An aspartate sits at one edge of this site on a short-chain dehydrogenase from Mycobacteriaceae, placing a negative charge beside a largely nonpolar surface of helix and strands. The binder is a nanobody (VHH). Every structure and binding effect described here comes from prediction, and none from measurement.

Target sequence: MQSHANPDQDVVVVLNADAPNGRQIVQILVRNGHRVVVCGKHATDLTRMLHGYDADQVMAIAADTSDPRQLRELCRRATDRFGTVTTIMDTAGRQMPYLRLAS

Starting nanobody: QVQLVESGGGLVQAGGSLRLSCAASESTLNFLAMGWFRQAPGPEREFVATIFIFTGSTYYRNSVKGRFTISRDNAKNTVYLQMNNMKPEDTAVYYCAASVLAMSDDPKRYPYWGQGTQVTVSS

A model of the two together, with the target as the first chain:
């Protein structure tokens, strides 16, 4: 049943990833084998962050994550692409207290 | 590989202060979060404080807010825990931990751990 290998990799959503530190955070996450979804309001700012990574390492989603509906849709898309989202964090290092995917 | 070495533990009277240090064997800039946990006699390690390495943003267990301060010195690859106004309930082994993920109060989110340093607060 679980031919789907899920070793030590996390799927991490980085909110407002176009802020300072965003590139460095993504670099550390990818270097440690994690999959990353970068999020921000403007797609053009986010696509620059994909530079240097494979599509199976980093994905960009434009969303206003202060809107719970957009956050939920973002998580659904991230899950469809990379599997269960294990962490949602901002560039100040905080994470949402608890992540619940639509179940 | 990654080694975290705590120091600064010891015996202190209630109301006293103590400063713990955690030296990392590699650059602290290789992590996103570092923190302190403690274990009194009993089964679980209790979250104390965590710091985000790039910004210095911090998060504390409520019972230590205002008394304990976590800080970092990336040039020395070291994180500190300043403990003031200490109480007997602060008695524990204090562990340094590091993660390549966000700040967290969950010890399972920290793959790297030190050996611990004993802190004892006498009344």
């Amino acid at each position: 049943m679980q031919s789907h290998a899920n070793p030590d990799q996390d799927v991490v959503v980085v909110l407002n990833a176009d802020a300072p530190n965003g590139r460095q955070i993504v670099q550390i996450l990818v270097r440690n084998g994690h999959r990353v979804v970068v999020c921000g309001k403007h797609a053009t700012d986010l696509t620059r962050m994909l530079h240097g990574y494979d599509a199976d390492q980093v994905m960009a989603i434009a969303a206003d994550t202060s809107d719970p509906r957009q956050l939920r849709e973002l998580c659904r898309r991230a899950t469809d692409r990379f599997g269960t989202v294990t962490t949602i964090m901002d560039t100040a290092g905080r994470q949402m207290p608890y992540l619940r995917l639509a179940s | 590989q990654v080694q975290l070495v705590e120091s600064g533990g010891g015996l202190v009277q209630a109301g006293g202060s103590l400063r713990l240090s955690c030296a990392a064997s590699e650059s602290t800039l290789n992590f996103l979060a570092m923190g302190w946990f403690r274990q009194a006699p009993g089964p679980e390690r209790e979250f104390v404080a965590t710091i985000f390495i790039f910004t210095g943003s911090t998060y504390y267990r409520n019972s230590v807010k205002g008394r304990f301060t976590i800080s970092r010195d990336n040039a020395k690859n070291t994180v500190y825990l300043q403990m003031n106004n200490m109480k007997p309930e602060d008695t524990a082994v204090y562990y340094c931990a590091a993660s390549v993920l966000a700040m967290s109060d969950d010890p399972k989110r920290y793959p790297y751990w030190g050996q611990g340093t004993q802190v004892t607060v006498s009344s």

Numbering runs sequentially along each chain, with no antibody scheme. At the start, binder Leu32 in CDR1 and Phe52 and Phe54 in CDR2 cover the target helix around Ile25 and Ile28. CDR3 reaches from that helix to the neighboring strands, and its Arg109 pairs with the aspartate, target Asp10. Each trial mutates the reference, meaning the best design so far, and is compared with it.

Trial 1 puts asparagine in place of Leu32 and leucine in place of Ser57 in CDR2. Bearing these mutations, the binder is predicted to bind less strongly. Leu32 lies against target Ile25, Ile28 and Leu29, whereas asparagine keeps only Ile28. Leu57 gains contact with target Arg94, while binder Met103 stops packing against target Gly93. A polar amide probably suits the nonpolar helix face poorly, though the two mutations are not separated.

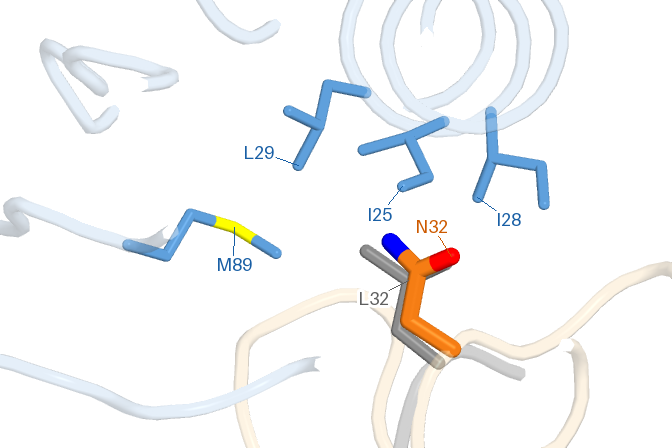
Asparagine (orange, new) in place of Leu32 (gray, old), with target Ile25, Ile28, Leu29 and Met89 in blue. Here and below, any dashes link polar atoms that lie close in one sampled model; the discussion ignores those that don't recur across predictions.

In trial 2, leucine in place of Phe52 is expected to render the binder far less potent than the reference. The phenyl ring spans target Ile25, Met89, Ala92 and Gly93, bridging helix and strands. The variant cannot be placed reliably on the target, which suggests that a smaller, branched hydrophobe cannot stand in for the broad ring.

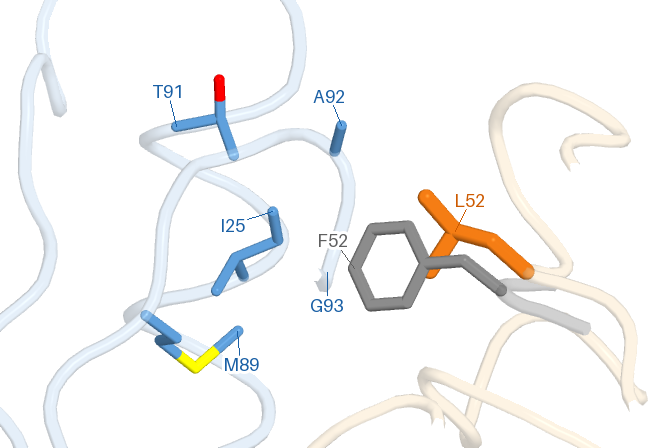
Leucine in place of Phe52, with target Ile25, Met89, Ala92 and Gly93.

As for trial 3, with tryptophan in place of Arg109, the modelled binder ends up binding worse. Arginine forms a salt bridge with target Asp10 and hydrogen bonds to Thr87 and the Thr86 backbone. Tryptophan instead rests against target Thr87 and Gln95, and this packing apparently does not repay the lost charge pair and hydrogen bonds.

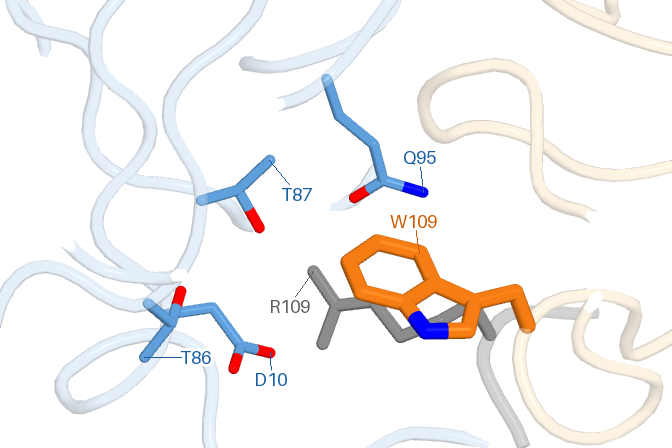
Tryptophan in place of Arg109, with target Asp10, Thr86, Thr87 and Gln95.

Trial 4, lysine in place of Leu32, is likely a large setback for predicted binding. No dependable binding geometry emerges for the variant. Leucine faces three aliphatic side chains on the target helix, so a lysine here would presumably have to shed water from its charge without gaining a partner.

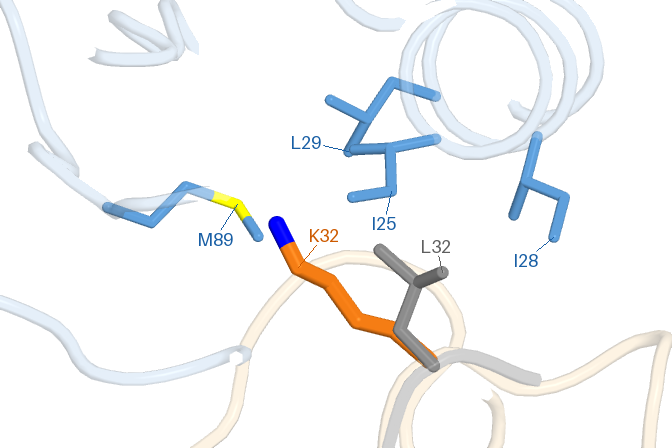
Lysine in place of Leu32, laid onto the reference pose beside target Ile25, Ile28, Leu29 and Met89.

Trial 5 puts valine in place of both Ala102 and Met103, and glycine in place of Arg109. Our calculations indicate that the set strongly disfavors complex formation. In the reference, Ala102 meets target Met89 and Gln95, and the Met103 backbone hydrogen bonds to target Gly93 and Gln95. The variant's placement is uncertain. Glycine removes the arginine's charge, and two branched valines may also distort CDR3.

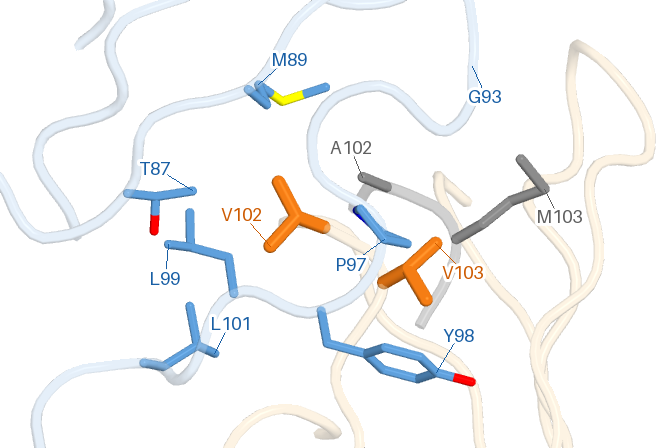
Valine in place of Ala102 and Met103, with target Thr87, Met89 and Gly93.

With arginine in place of Leu32 in trial 6, the binder is predicted to bind much less strongly. Leucine's fit against the target helix gives way to no well-defined complex. Arginine and lysine fare alike, suggesting that a long aliphatic stem does not make a charged tip acceptable on this patch.

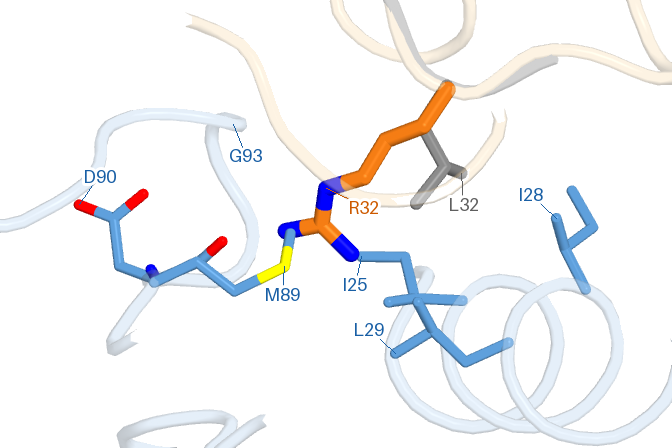
Arginine in place of Leu32, laid onto the reference pose beside target Ile25, Ile28, Leu29 and Met89.

In trial 7, valine in place of Phe52 and glutamine in place of Phe54 are computed to leave the binder far less potent. Phe54 normally lies along target Asn21, Gln24 and Ile28. With both CDR2 rings gone, the nanobody finds no convincing orientation. Lost nonpolar surface is a plausible cause, though each mutation's share is unknown.

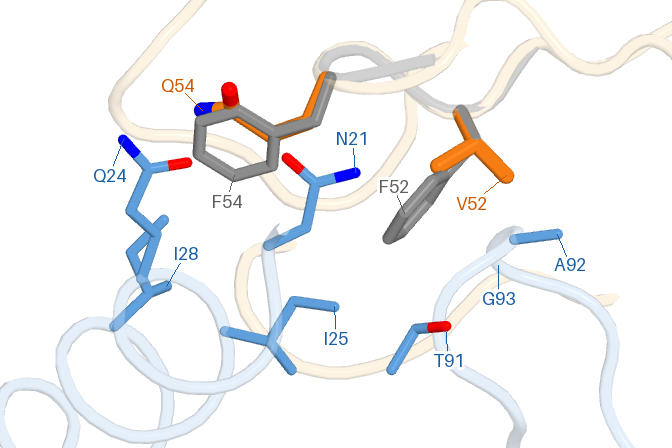
Valine in place of Phe52 and glutamine in place of Phe54, laid onto the reference pose near target Asn21, Gln24, Ile25 and Ile28.

Trial 8 combines leucine in place of Phe52, valine in place of Thr55 and tyrosine in place of Ala102. The modelled binder ends up binding far worse, with no trustworthy arrangement to inspect. Thr55 only grazes target Asn21, Thr91 and Ala92 in the reference. Leu52 alone does comparable damage in trial 2, so little can be concluded about its companions.

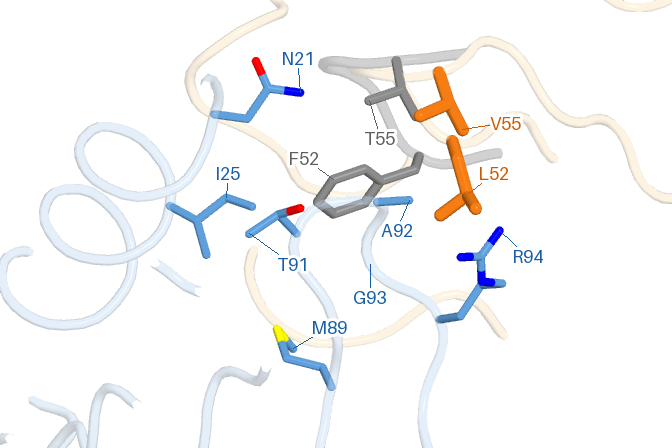
Leucine in place of Phe52 and valine in place of Thr55, with target Asn21, Ile25, Thr91 and Ala92.

Trial 9 puts alanine in place of Ser57, threonine in place of Val100 and arginine in place of Tyr112. The set is a predicted improvement and becomes the reference. Threonine, shaped much like valine, keeps the CDR3 packing against target Ile28 and Asn32 and adds a hydrogen bond to His34. Position 57 still only brushes target Ala92, position 112 has no consistent contact, and binder Met103 loses its backbone bond to target Gln95. The new hydroxyl is the likeliest contributor, but it is not tested alone.

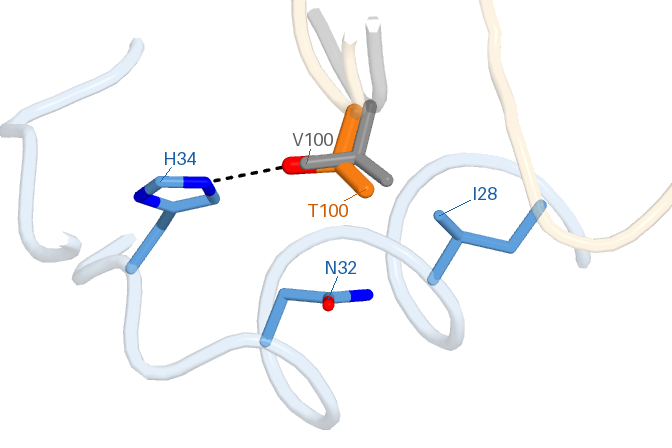
Threonine in place of Val100, with target Ile28, Asn32 and His34.

Trial 10 puts aspartate in place of Thr100 and tyrosine in place of Arg109. By our calculations, the pair strongly disfavors complex formation. Aspartate still hydrogen bonds to target His34 but leaves Ile28. Tyrosine merely skims target Gln95, giving up the bonds to Asp10, Thr86 and Thr87. Making CDR3 more negative near a target carboxylate may add to the cost.

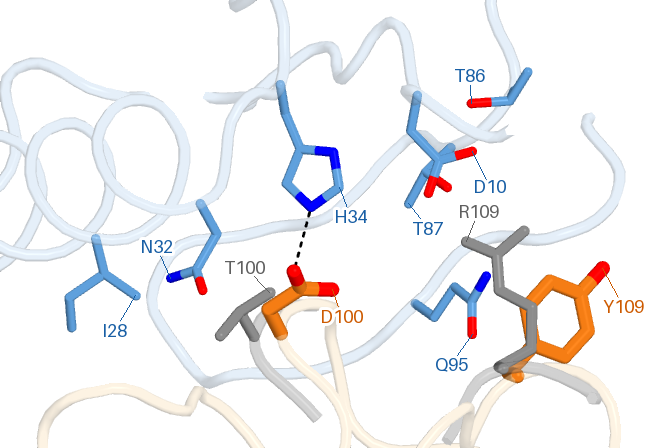
Aspartate in place of Thr100 and tyrosine in place of Arg109, with target Asp10, His34, Thr87 and Gln95.

Trial 11 has leucine in place of both Phe31 and Phe52, and histidine in place of Phe54. Bearing these, the binder is predicted to bind much less strongly, and its position on the target is unresolved. Phe31, in CDR1, has only a glancing contact with target Ile28 to lose. Once again, Leu52 could account for the result by itself.

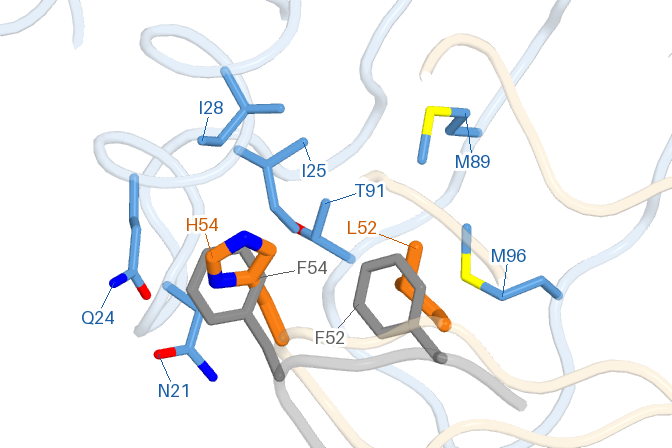
Leucine in place of Phe52 and histidine in place of Phe54, with target Gln24, Ile25, Ile28 and Met89.

In trial 12, glycine in place of binder Leu29 and isoleucine in place of Phe54 are expected to render the binder more potent, and both are carried forward. In the current reference, Phe54 covers target Gln24, Ile25 and Ile28; isoleucine keeps these and adds Asn21. Position 29 stays at the fringe of target Ile28. The backbone of binder Asn30 gains a hydrogen bond to target Asn32, although Arg109 loses its salt bridge in this model. A closer fit along the helix or a more flexible CDR1 could explain the gain.

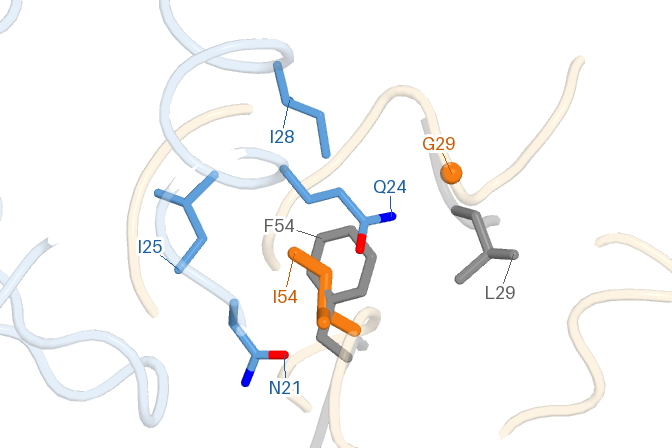
Isoleucine in place of Phe54 and glycine in place of binder Leu29, with target Asn21, Gln24, Ile25 and Ile28.

Trial 13 puts tyrosine in place of Phe52, threonine in place of Ile54 and isoleucine in place of Thr55. The modelled binder ends up binding far worse. Tyrosine keeps most of the ring's contacts but loses target Met89, and Thr54 retains only target Gln24. Ile55 settles against target Ala92, which seemingly cannot offset the uncovered helix.

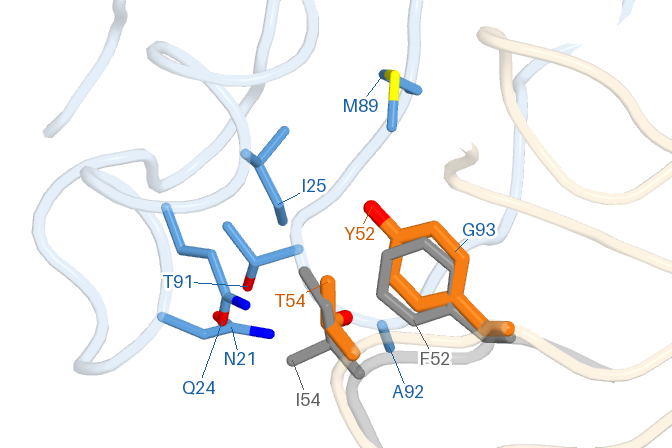
Tyrosine in place of Phe52 and threonine in place of Ile54, with target Asn21, Gln24, Ile25 and Met89.

Trial 14, proline in place of Ala102, is likely an improvement in predicted binding and joins the reference. Proline keeps alanine's contacts with target Met89 and Gln95, extends to Thr87 and Gly93, and makes a backbone hydrogen bond to Gln95. Its ring probably fills space over the strands while stiffening CDR3. The binder's Asn30 bond is lost, as is the bond from Arg109 to target Thr86, but in this new reference the arginine engages target Asp10, Thr87 and Gln95.

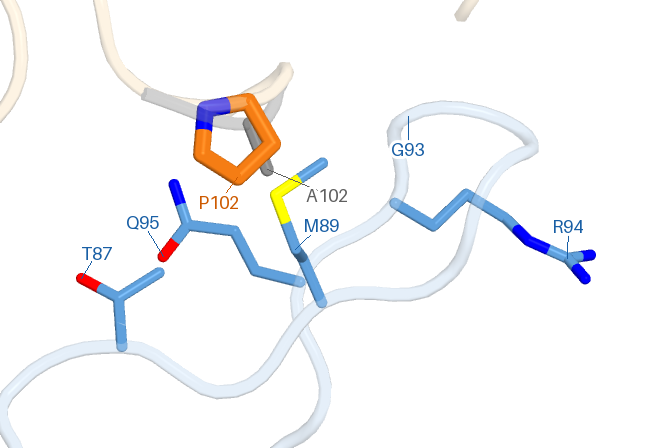
Proline in place of Ala102, with target Thr87, Met89, Gly93 and Gln95.

Trial 15 puts tryptophan in place of Gly29, threonine in place of Leu101 and methionine in place of Arg109. Our calculations indicate that these strongly disfavor the complex. Leu101 sits against target Asp10 and His34, which the shorter threonine hardly reaches, and Trp29 only grazes the helix. Methionine loses the arginine's polar bonds, and the backbone bonds from binder Pro102 and Met103 to target Gln95 disappear, suggesting a general loosening of CDR3.

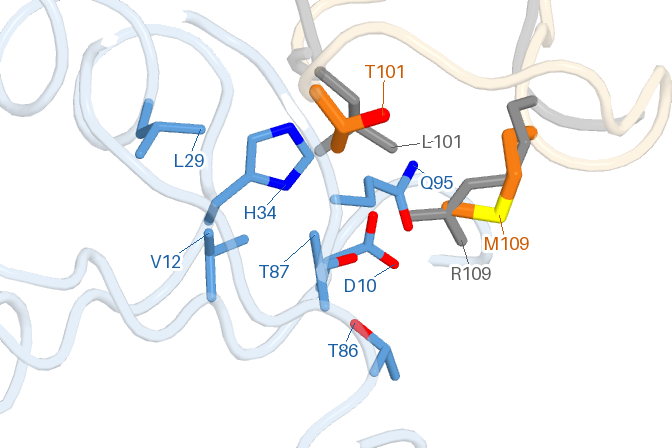
Threonine in place of Leu101 and methionine in place of Arg109, with target Asp10, His34, Thr87 and Gln95.

Trial 16 has methionine in place of Phe31, arginine in place of Leu101 and threonine in place of Met103. So mutated, the binder is predicted to bind much less strongly. Arg101 forms a salt bridge with target Asp10, Thr103 trades packing on target Gly93 for an extra hydrogen bond, and the Asn30 bond returns. However, Met31 has no lasting contact, Leu32 leaves target Ile25, and Arg109 loses its bonds to target Thr87 and Gln95. The two arginines may be competing around one carboxylate.

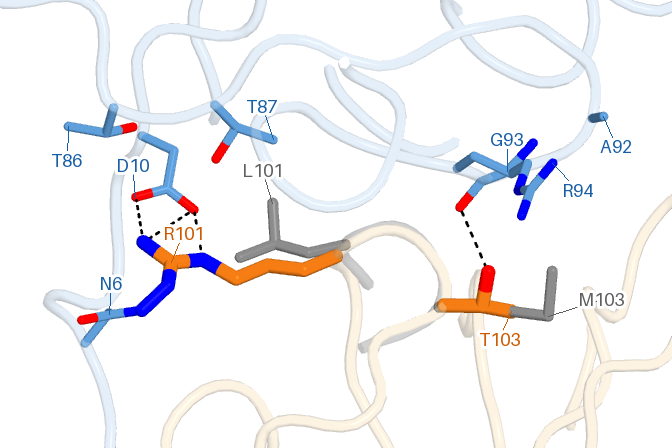
Arginine in place of Leu101 and threonine in place of Met103, with target Asp10, Thr87 and Gly93.

In trial 17, serine in place of Phe31 and phenylalanine in place of Arg109 are expected to make the binder less potent. Position 31 remains marginal, while Phe109 leans on target Gln95 without any of the arginine's polar bonds. Binder Asn30 regains its backbone bond, but Leu32 loses target Ile25 and Ile54 loses target Asn21. As in trial 3, a ring seems a poor substitute for the charge.

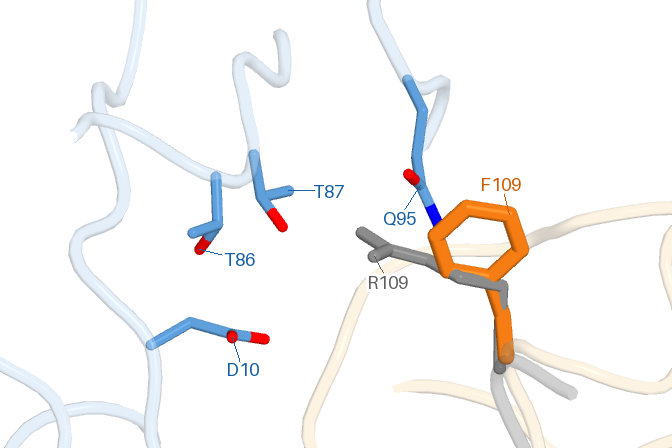
Phenylalanine in place of Arg109, with target Asp10, Thr86, Thr87 and Gln95.

As for trial 18, with tyrosine in place of both Gly29 and Thr100 and isoleucine in place of Pro102, the modelled binder ends up binding far worse. Tyr29 only skims the helix, Tyr100 lacks the bond to target His34, and Ile102 keeps just the packing against target Met89 and Gln95. Binder Leu32 also loses target Met89, and Arg109 its bond to Gln95. The bulkier side chains appear to spoil the fit of CDR3.

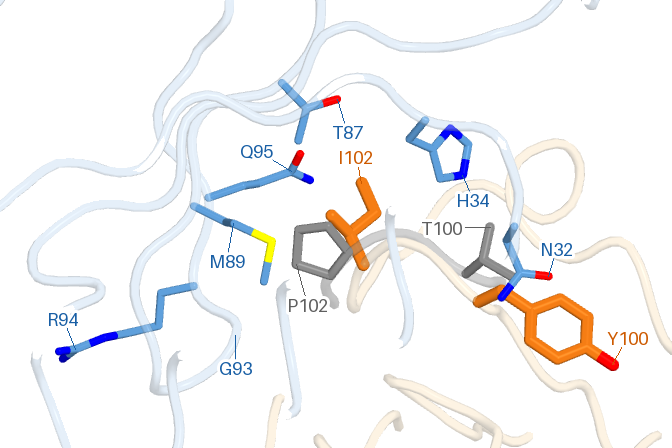
Isoleucine in place of Pro102 and tyrosine in place of Thr100, with target Asn32, His34, Met89 and Gln95.

The best design overall comes from trial 14 and carries Gly29, Ile54, Ala57, Thr100, Pro102 and Arg112. It is predicted to bind far better than the start, with a confidently modelled interface.

Final nanobody: QVQLVESGGGLVQAGGSLRLSCAASESTGNFLAMGWFRQAPGPEREFVATIFIITGATYYRNSVKGRFTISRDNAKNTVYLQMNNMKPEDTAVYYCAASTLPMSDDPKRYPRWGQGTQVTVSS

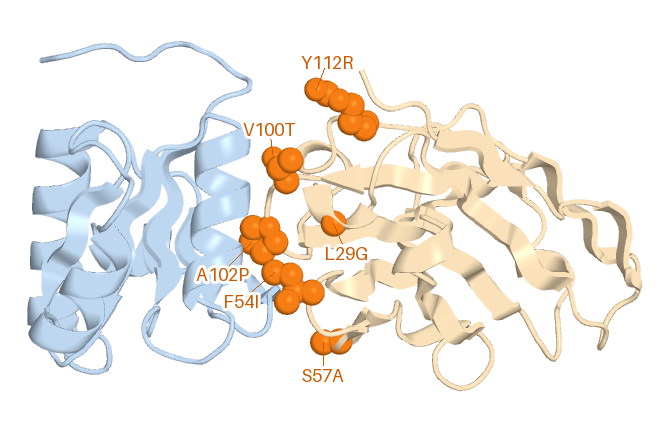
The final complex, with the target pale blue, the binder pale orange and side chains that differ from the start as orange spheres.

The predictions favor a binder that covers the target helix around Ile25 and Ile28 with nonpolar side chains: leucine at 32, phenylalanine at 52 and a sizeable hydrophobe such as isoleucine at 54. In CDR3, they favor a small hydrogen-bonding residue at 100 facing target His34, leucine at 101, proline at 102 over the strands, and methionine at 103 with its backbone paired to target Gly93. Arginine at 109 supplies charge for target Asp10 and hydrogen bonds for Thr87 and Gln95. Among the retained mutations, only the proline is shown to help on its own.

They disfavor positive charge at 32, leucine at 52 and uncharged replacements for Arg109. Combined mutations also argue, less directly, against polar residues at 32 or 54, bulky ones at 100 or 102, and a second arginine beside target Asp10.